The target is a TipAS antibiotic-recognition domain-containing protein from the Terrabacteria group.

Target sequence: MAAEMNGIYRELAAIRHTDPRAQGAQTAIRKWFDFLNLHFGNYTPEAFKGLGQMYIEDSRFTKNIDQFGEGLATFMAAAMAEFANQTEE

Starting nanobody, numbered sequentially along its chain: QVKLQESGGGLVQPGESLTLSCAVSVRLSDLGVVGWYRQAPGKQREMVASIFVNGKTVYLDSVKGRFTVSRDNTKNTVKLQMNSLKPEDTAIYYCNALGPYTDIMESYWGQGTQVTVSS

All structures and binding changes here are computational predictions, not measurements.

What happens when T102→S and I104→N are made in the binder's CDR3 loop, where T102 rests against target Y9, N64 and I65, and I104 against target M1, M5, F35 and F40? Predicted affinity stays about the same, and the starting nanobody remains the parent sequence. S102 only grazes target N64 and N104 finds no steady partner, which suggests that the original packing contributes little.

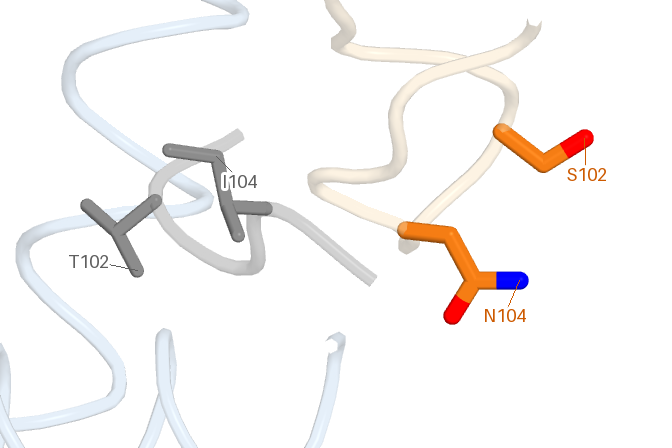
I104→N and T102→S, with the old binder overlaid on the new pose: old side chains are gray, new ones orange and target residues blue, though none is close enough to draw here. Here and below, any dashes link polar atoms that lie close in one sampled model; only those that persist from model to model count as bonds in the text.

How does the binder respond to F52→H and Y101→A, given that F52 in CDR2 lies against target G50, L51 and M54, while Y101 brushes target F61 and N64? The predicted effect is strongly negative. The candidate cannot be placed reliably on the target, so contacts cannot show which substitution is responsible.

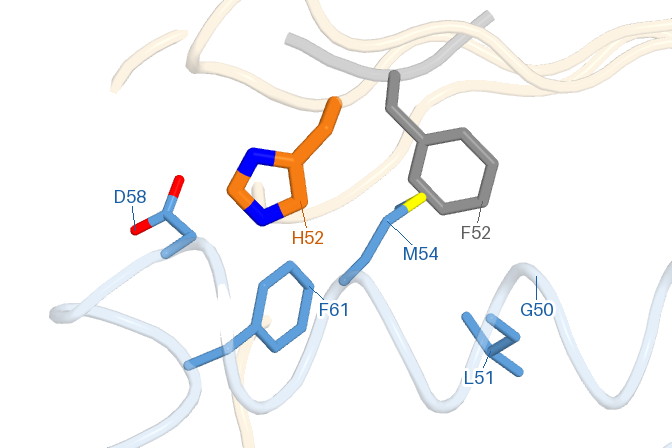
F52→H beside target G50, L51, M54, D58 and F61.

The backbone of L31 in CDR1 hydrogen-bonds to target R60, and N96 in CDR3 touches target F40; what follows from L31→T and N96→M? This candidate is a far poorer predicted binder, again without a dependable pose. Threonine branches near the backbone and methionine is longer than asparagine, so either might disturb its loop.

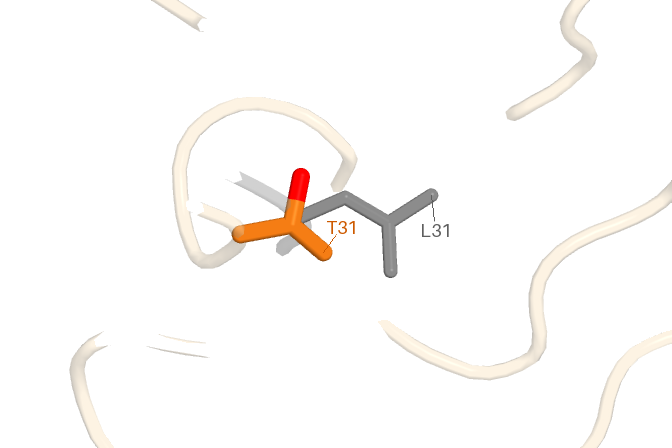
L31→T, with no target residue near enough to draw.

What about P100→L with T102→V? Binder P100 sits against target R60 and F61 and makes a backbone hydrogen bond to N64, while binder T102 meets target Y9, N64 and I65. The modelled interface deteriorates. L100 keeps proline's contacts, but V102 has no lasting ones, and hydrogen bonds from binder L31, Y37 and R45 to target R60, Y43 and F40 disappear. The cost may therefore come from how the whole binder is seated.

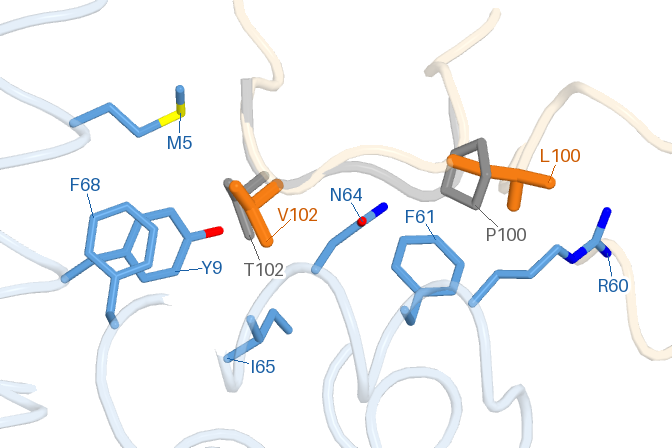
P100→L and T102→V among target M5, Y9, R60, F61, N64, I65 and F68.

What comes of L31→E and N54→S, at positions that hydrogen-bond to target R60 and E57 respectively? The predicted effect is about neutral, and the parent sequence stays. E31 only skims R60 and S54 loses E57, but the backbone of binder D30 now bonds to R60, possibly making up for the loss.

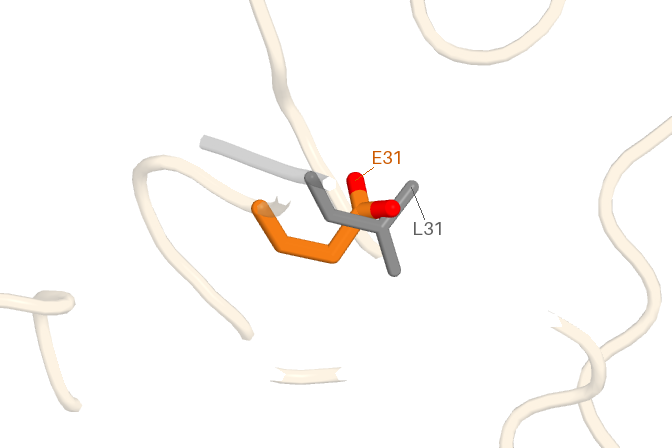
L31→E, with no target residue within drawing distance.

Binder V33 lightly touches target L51, and P100 engages target R60, F61 and N64; how do V33→L and P100→M fare? Predicted affinity decreases. L33 reaches target Y43, M100 keeps only a faint contact with target F61, and the pose shifts. Binder L31, Y37 and R45 again lose hydrogen bonds, although D30 gains a salt bridge to target R60. The larger side chains may push the binder into a less suitable position.

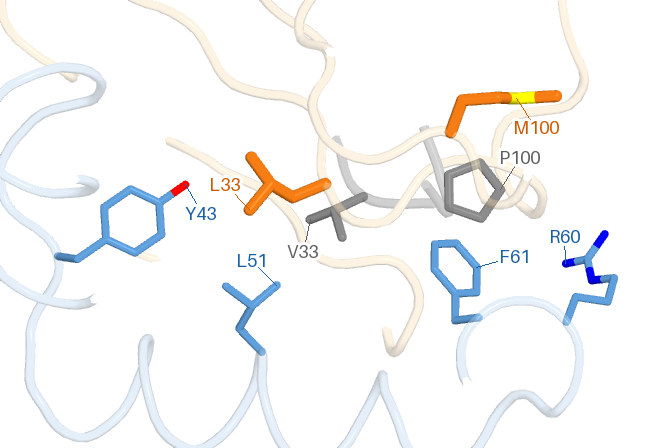
P100→M and V33→L with target Y43, L51, R60 and F61.

Suppose P100→N, at that same site against target R60 and F61, comes with K56→L, where the lysine grazes target G50 and Q53: what then? Predicted binding is essentially unchanged, and neither substitution is kept. L56 settles against target G50, and although N100 makes little contact, binder Y101 takes over the packing against F61 and the backbone bond to target N64. That handover may explain the tolerance, since binder L31, Y37 and R45 lose their hydrogen bonds here too.

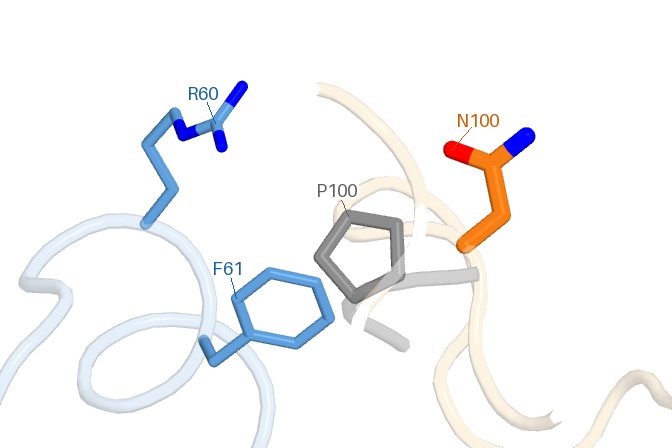
P100→N near target R60 and F61.

What do G32→R and G99→N do, when both glycines lightly touch target F61 and G32 also brushes target R60? They are predicted to diminish binding greatly, and no trustworthy pose emerges. Glycine fits tight spaces and unusual backbone angles, so a long arginine may be hard to accommodate, but the two effects cannot be separated.

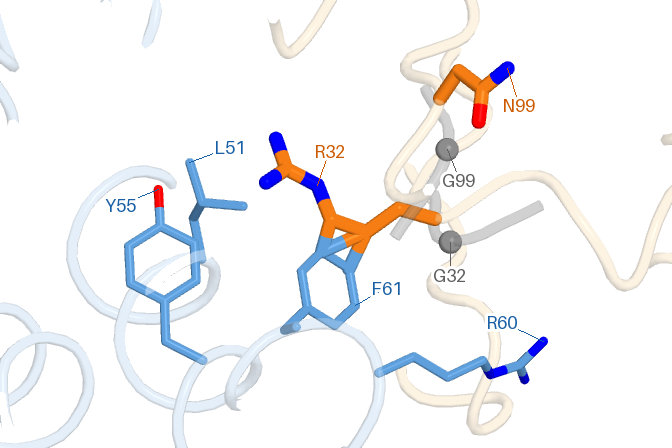
G32→R and G99→N with target L51, Y55, R60 and F61.

How does K56→R combine with G99→D, starting from the lysine's faint contacts with target G50 and Q53 and the glycine's with target F61? Predicted affinity increases, and this candidate becomes the parent sequence. Both new residues touch the same partners just as lightly, while binder D103 gains packing against target M5. The contacts leave the gain largely unexplained.

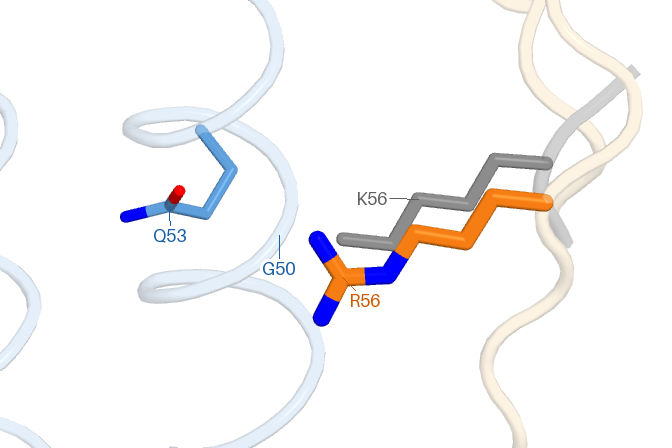
K56→R beside target G50 and Q53.

In this parent sequence, G32 skims target M54, R60 and F61, and T102 has no steady partner; what is the effect of G32→I with T102→N? The candidate is a poorer predicted binder. I32 packs against target M54, D58 and F61, and the N102 backbone bonds to target N64, yet binder Y37 and R45 lose hydrogen bonds to target Y43 and H39. Bulk at position 32 may gain local contact at the expense of the framework's fit.

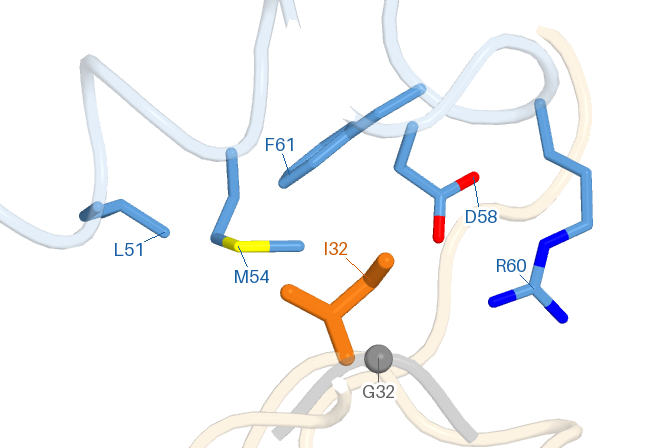
G32→I among target L51, M54, D58, R60 and F61.

What if V58→T, where valine lies against target E46 and A47, is paired with T102→S, where threonine holds no regular contact? The modelled interface improves, and both substitutions join the parent sequence. T58 keeps valine's partners and S102 remains unengaged. Elsewhere, binder Y37 and M47 gain packing against target G41 and Y43, and binder D61 is no longer close to the like-charged target E46. Threonine offers valine's shape with a hydroxyl, which may suit this partly polar surface.

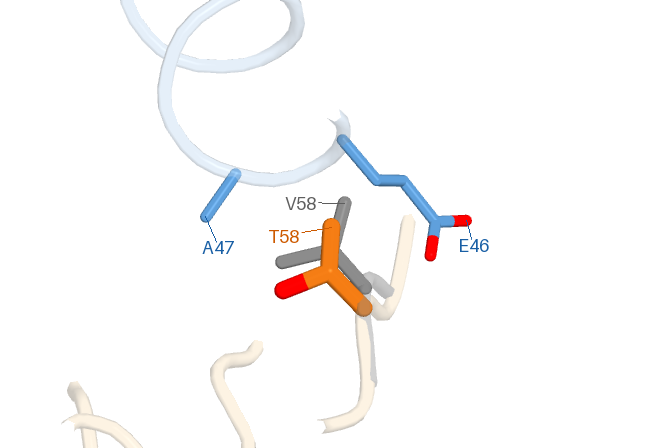
V58→T next to target E46 and A47.

Binder R56 now forms a salt bridge with target E57, and T58 touches target E46 and A47; what happens on restoring the original residues with R56→K and T58→V? Predicted affinity decreases sharply. K56 only brushes target G50 and Q53, with no salt bridge. V58 keeps its neighbours, but binder M47 loses its packing against target Y43 and A47. The pair evidently matters, perhaps because arginine's broad charged group reaches E57 more readily than lysine's amine does.

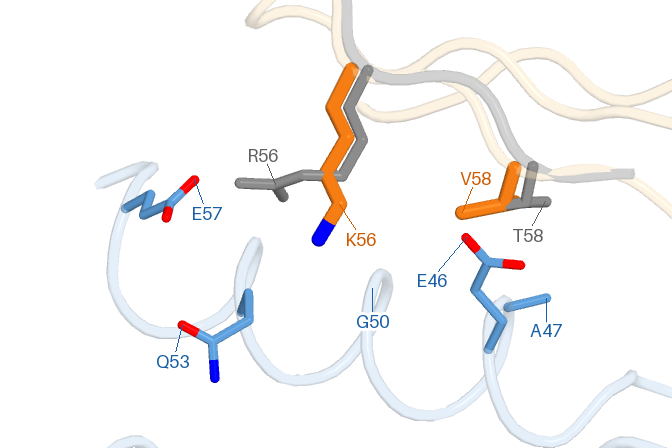
T58→V and R56→K with target E46, A47, G50, Q53 and E57.

How does CDR2 take N54→E and Y59→D, when N54 hydrogen-bonds to target E57 and Y59 grazes target T44 and E46? The modelled interface deteriorates severely. E54 puts a negative charge beside E57, D59 has no stable contact, and binder M47, T58 and L60 each lose packing. Repulsion is a likely cause, since this stretch of the target is already acidic.

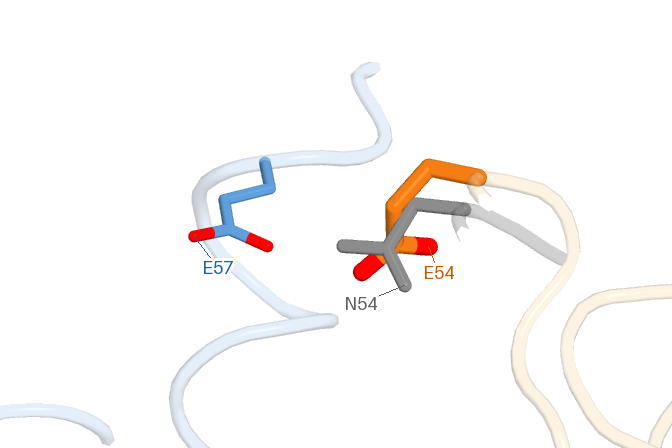
N54→E beside target E57.

What results from L31→S and F52→G, given the backbone bond from L31 to target R60 and the ring of F52 against target G50, L51 and M54? The predicted effect is negative. S31 disengages and G52 scarcely reaches M54. Binder V33 and V53 pick up target F61 and D58, but binder N54 loses its hydrogen bond to target E57. The new contacts seem not to make up for the losses across both loops.

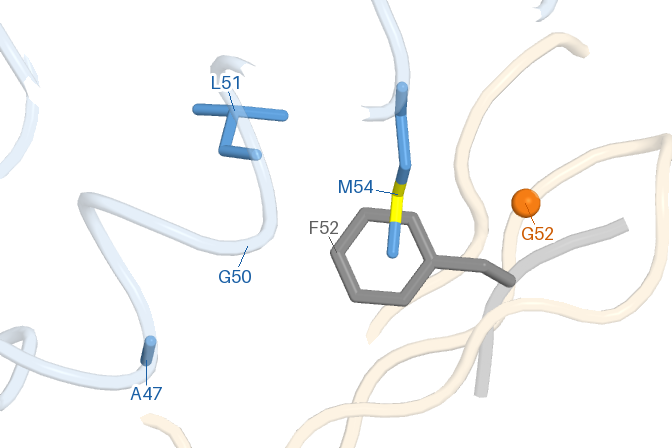
F52→G with target A47, G50, L51 and M54.

And if F52→G, removing the same ring contacts, is paired with I104→N, where isoleucine now rests against target M5? This combination is predicted to boost binding, and it becomes the parent sequence. N104 touches target A2 and hydrogen-bonds to target N6. Binder V33 and V53 again reach target F61 and D58, and N54 now bonds to the backbone of target E57. Removing the ring may let the loops settle so that N104 finds a partner it lacked earlier, though neither substitution is tested alone.

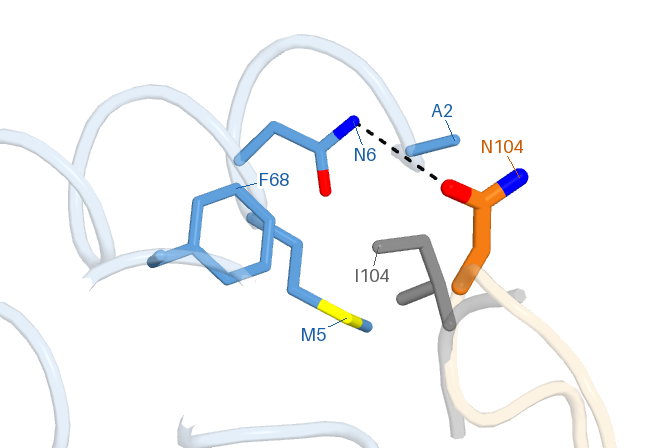
I104→N near target A2, M5, N6 and F68.

Binder Y101 now lies against target R60 and hydrogen-bonds to it, while S107 touches target F40; what do Y101→W and S107→D bring? The result is a much poorer predicted binder with no reliable pose. Tryptophan lacks tyrosine's hydroxyl, and aspartate would put a charge against a hydrophobic ring, so either could plausibly be responsible.

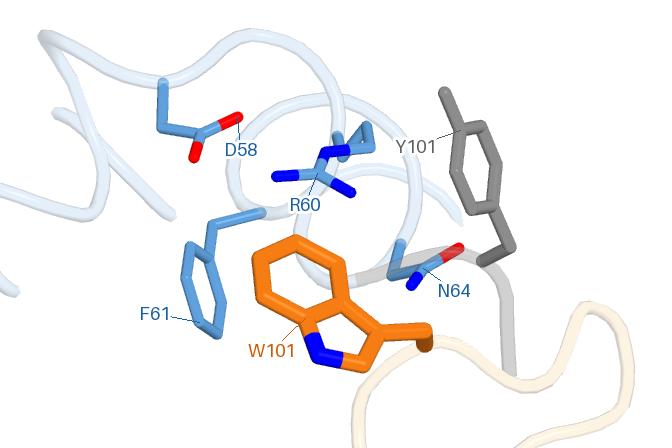
Y101→W with target D58, R60, F61 and N64.

What is the effect of G52→D and N54→T, where G52 skims target M54 and binder N54 bonds to the backbone of target E57? Predicted affinity decreases steeply. D52 sits near the like-charged E57, T54 has no steady partner, and binder V33, M47 and R56 lose some packing. As with N54→E, an acid near E57 accompanies a lost hydrogen bond, and both may contribute.

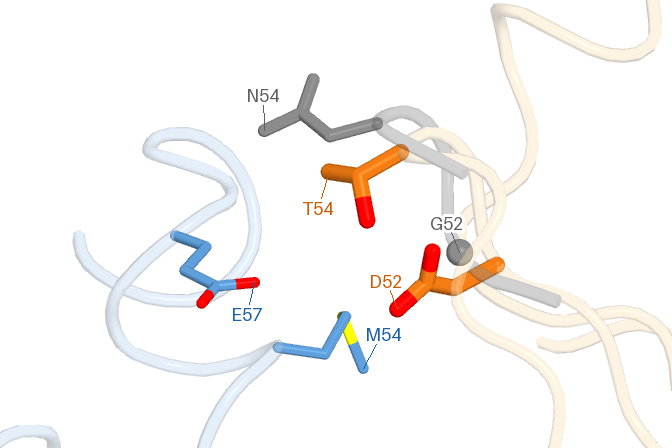
G52→D and N54→T beside target M54 and E57.

How do R56→K and T58→V play out in the current parent sequence, where R56 lies along target G50, Q53, M54 and E57, forming a salt bridge with E57, and T58 meets target A47 and G50? They are predicted to diminish binding. K56 retains most of the packing but loses E57, V58 adds contact with target M54, and binder Y101 loses its hydrogen bond to target R60. With the packing largely preserved, the missing polar interactions are the likelier explanation.

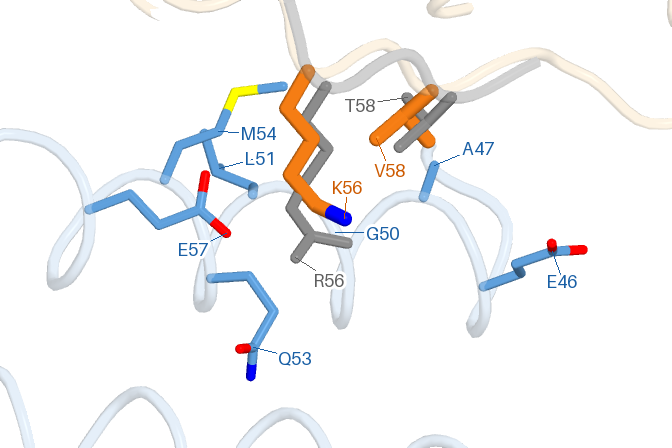
R56→K and T58→V among target E46, A47, G50, L51, Q53, M54 and E57.

The best design overall carries F52→G, K56→R, V58→T, G99→D, T102→S and I104→N. It is a far better predicted binder than the starting nanobody, and its interface is modelled with confidence.

Final sequence: QVKLQESGGGLVQPGESLTLSCAVSVRLSDLGVVGWYRQAPGKQREMVASIGVNGRTTYLDSVKGRFTVSRDNTKNTVKLQMNSLKPEDTAIYYCNALDPYSDNMESYWGQGTQVTVSS

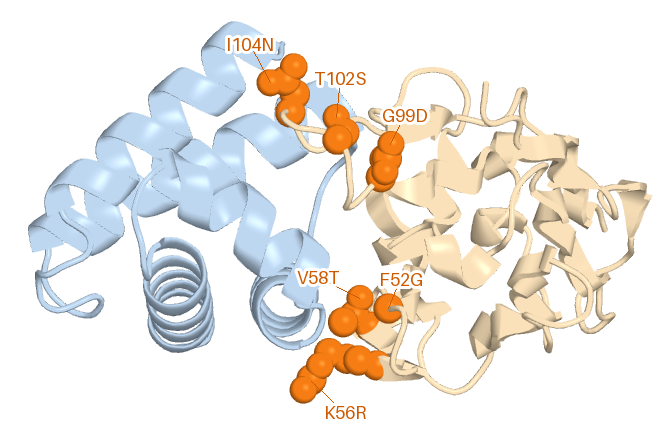
The whole final complex, with the target in pale blue, the binder in pale orange and the side chains that differ from the start as orange spheres.

The predictions favor a binder that covers this target's two contacted phenylalanines and makes polar bonds around them. Target F40 is surrounded by binder Y37, N96, L98, S107 and W109, and target F61 by binder V33, L98, P100 and M105, all uncharged. Framework residues Y37, R45 and M47 hydrogen-bond to the target stretch from H39 to Y43, although no substitution tests them. Target R60 bonds to binder Y101 and to the backbones of S29 and L31.

In CDR2, the predictions favor arginine at 56, bridging to target E57, together with threonine at 58; this pair has the firmest support, since reverting it is unfavorable in two backgrounds. Position 54 suits a neutral hydrogen-bonding residue such as asparagine. Glycine at 52 is favored in combination with asparagine at 104, which reaches target N6. The roles of binder D99 and S102 remain uncertain.

The predictions argue against acids at binder positions 52 and 54 near target E57, bulky residues at 32, large hydrophobic replacements for P100, and the pairing of W101 with D107. Each warning rests on paired substitutions, so each is an inference. Extra local packing is also best judged alongside what it displaces elsewhere in the modelled interface.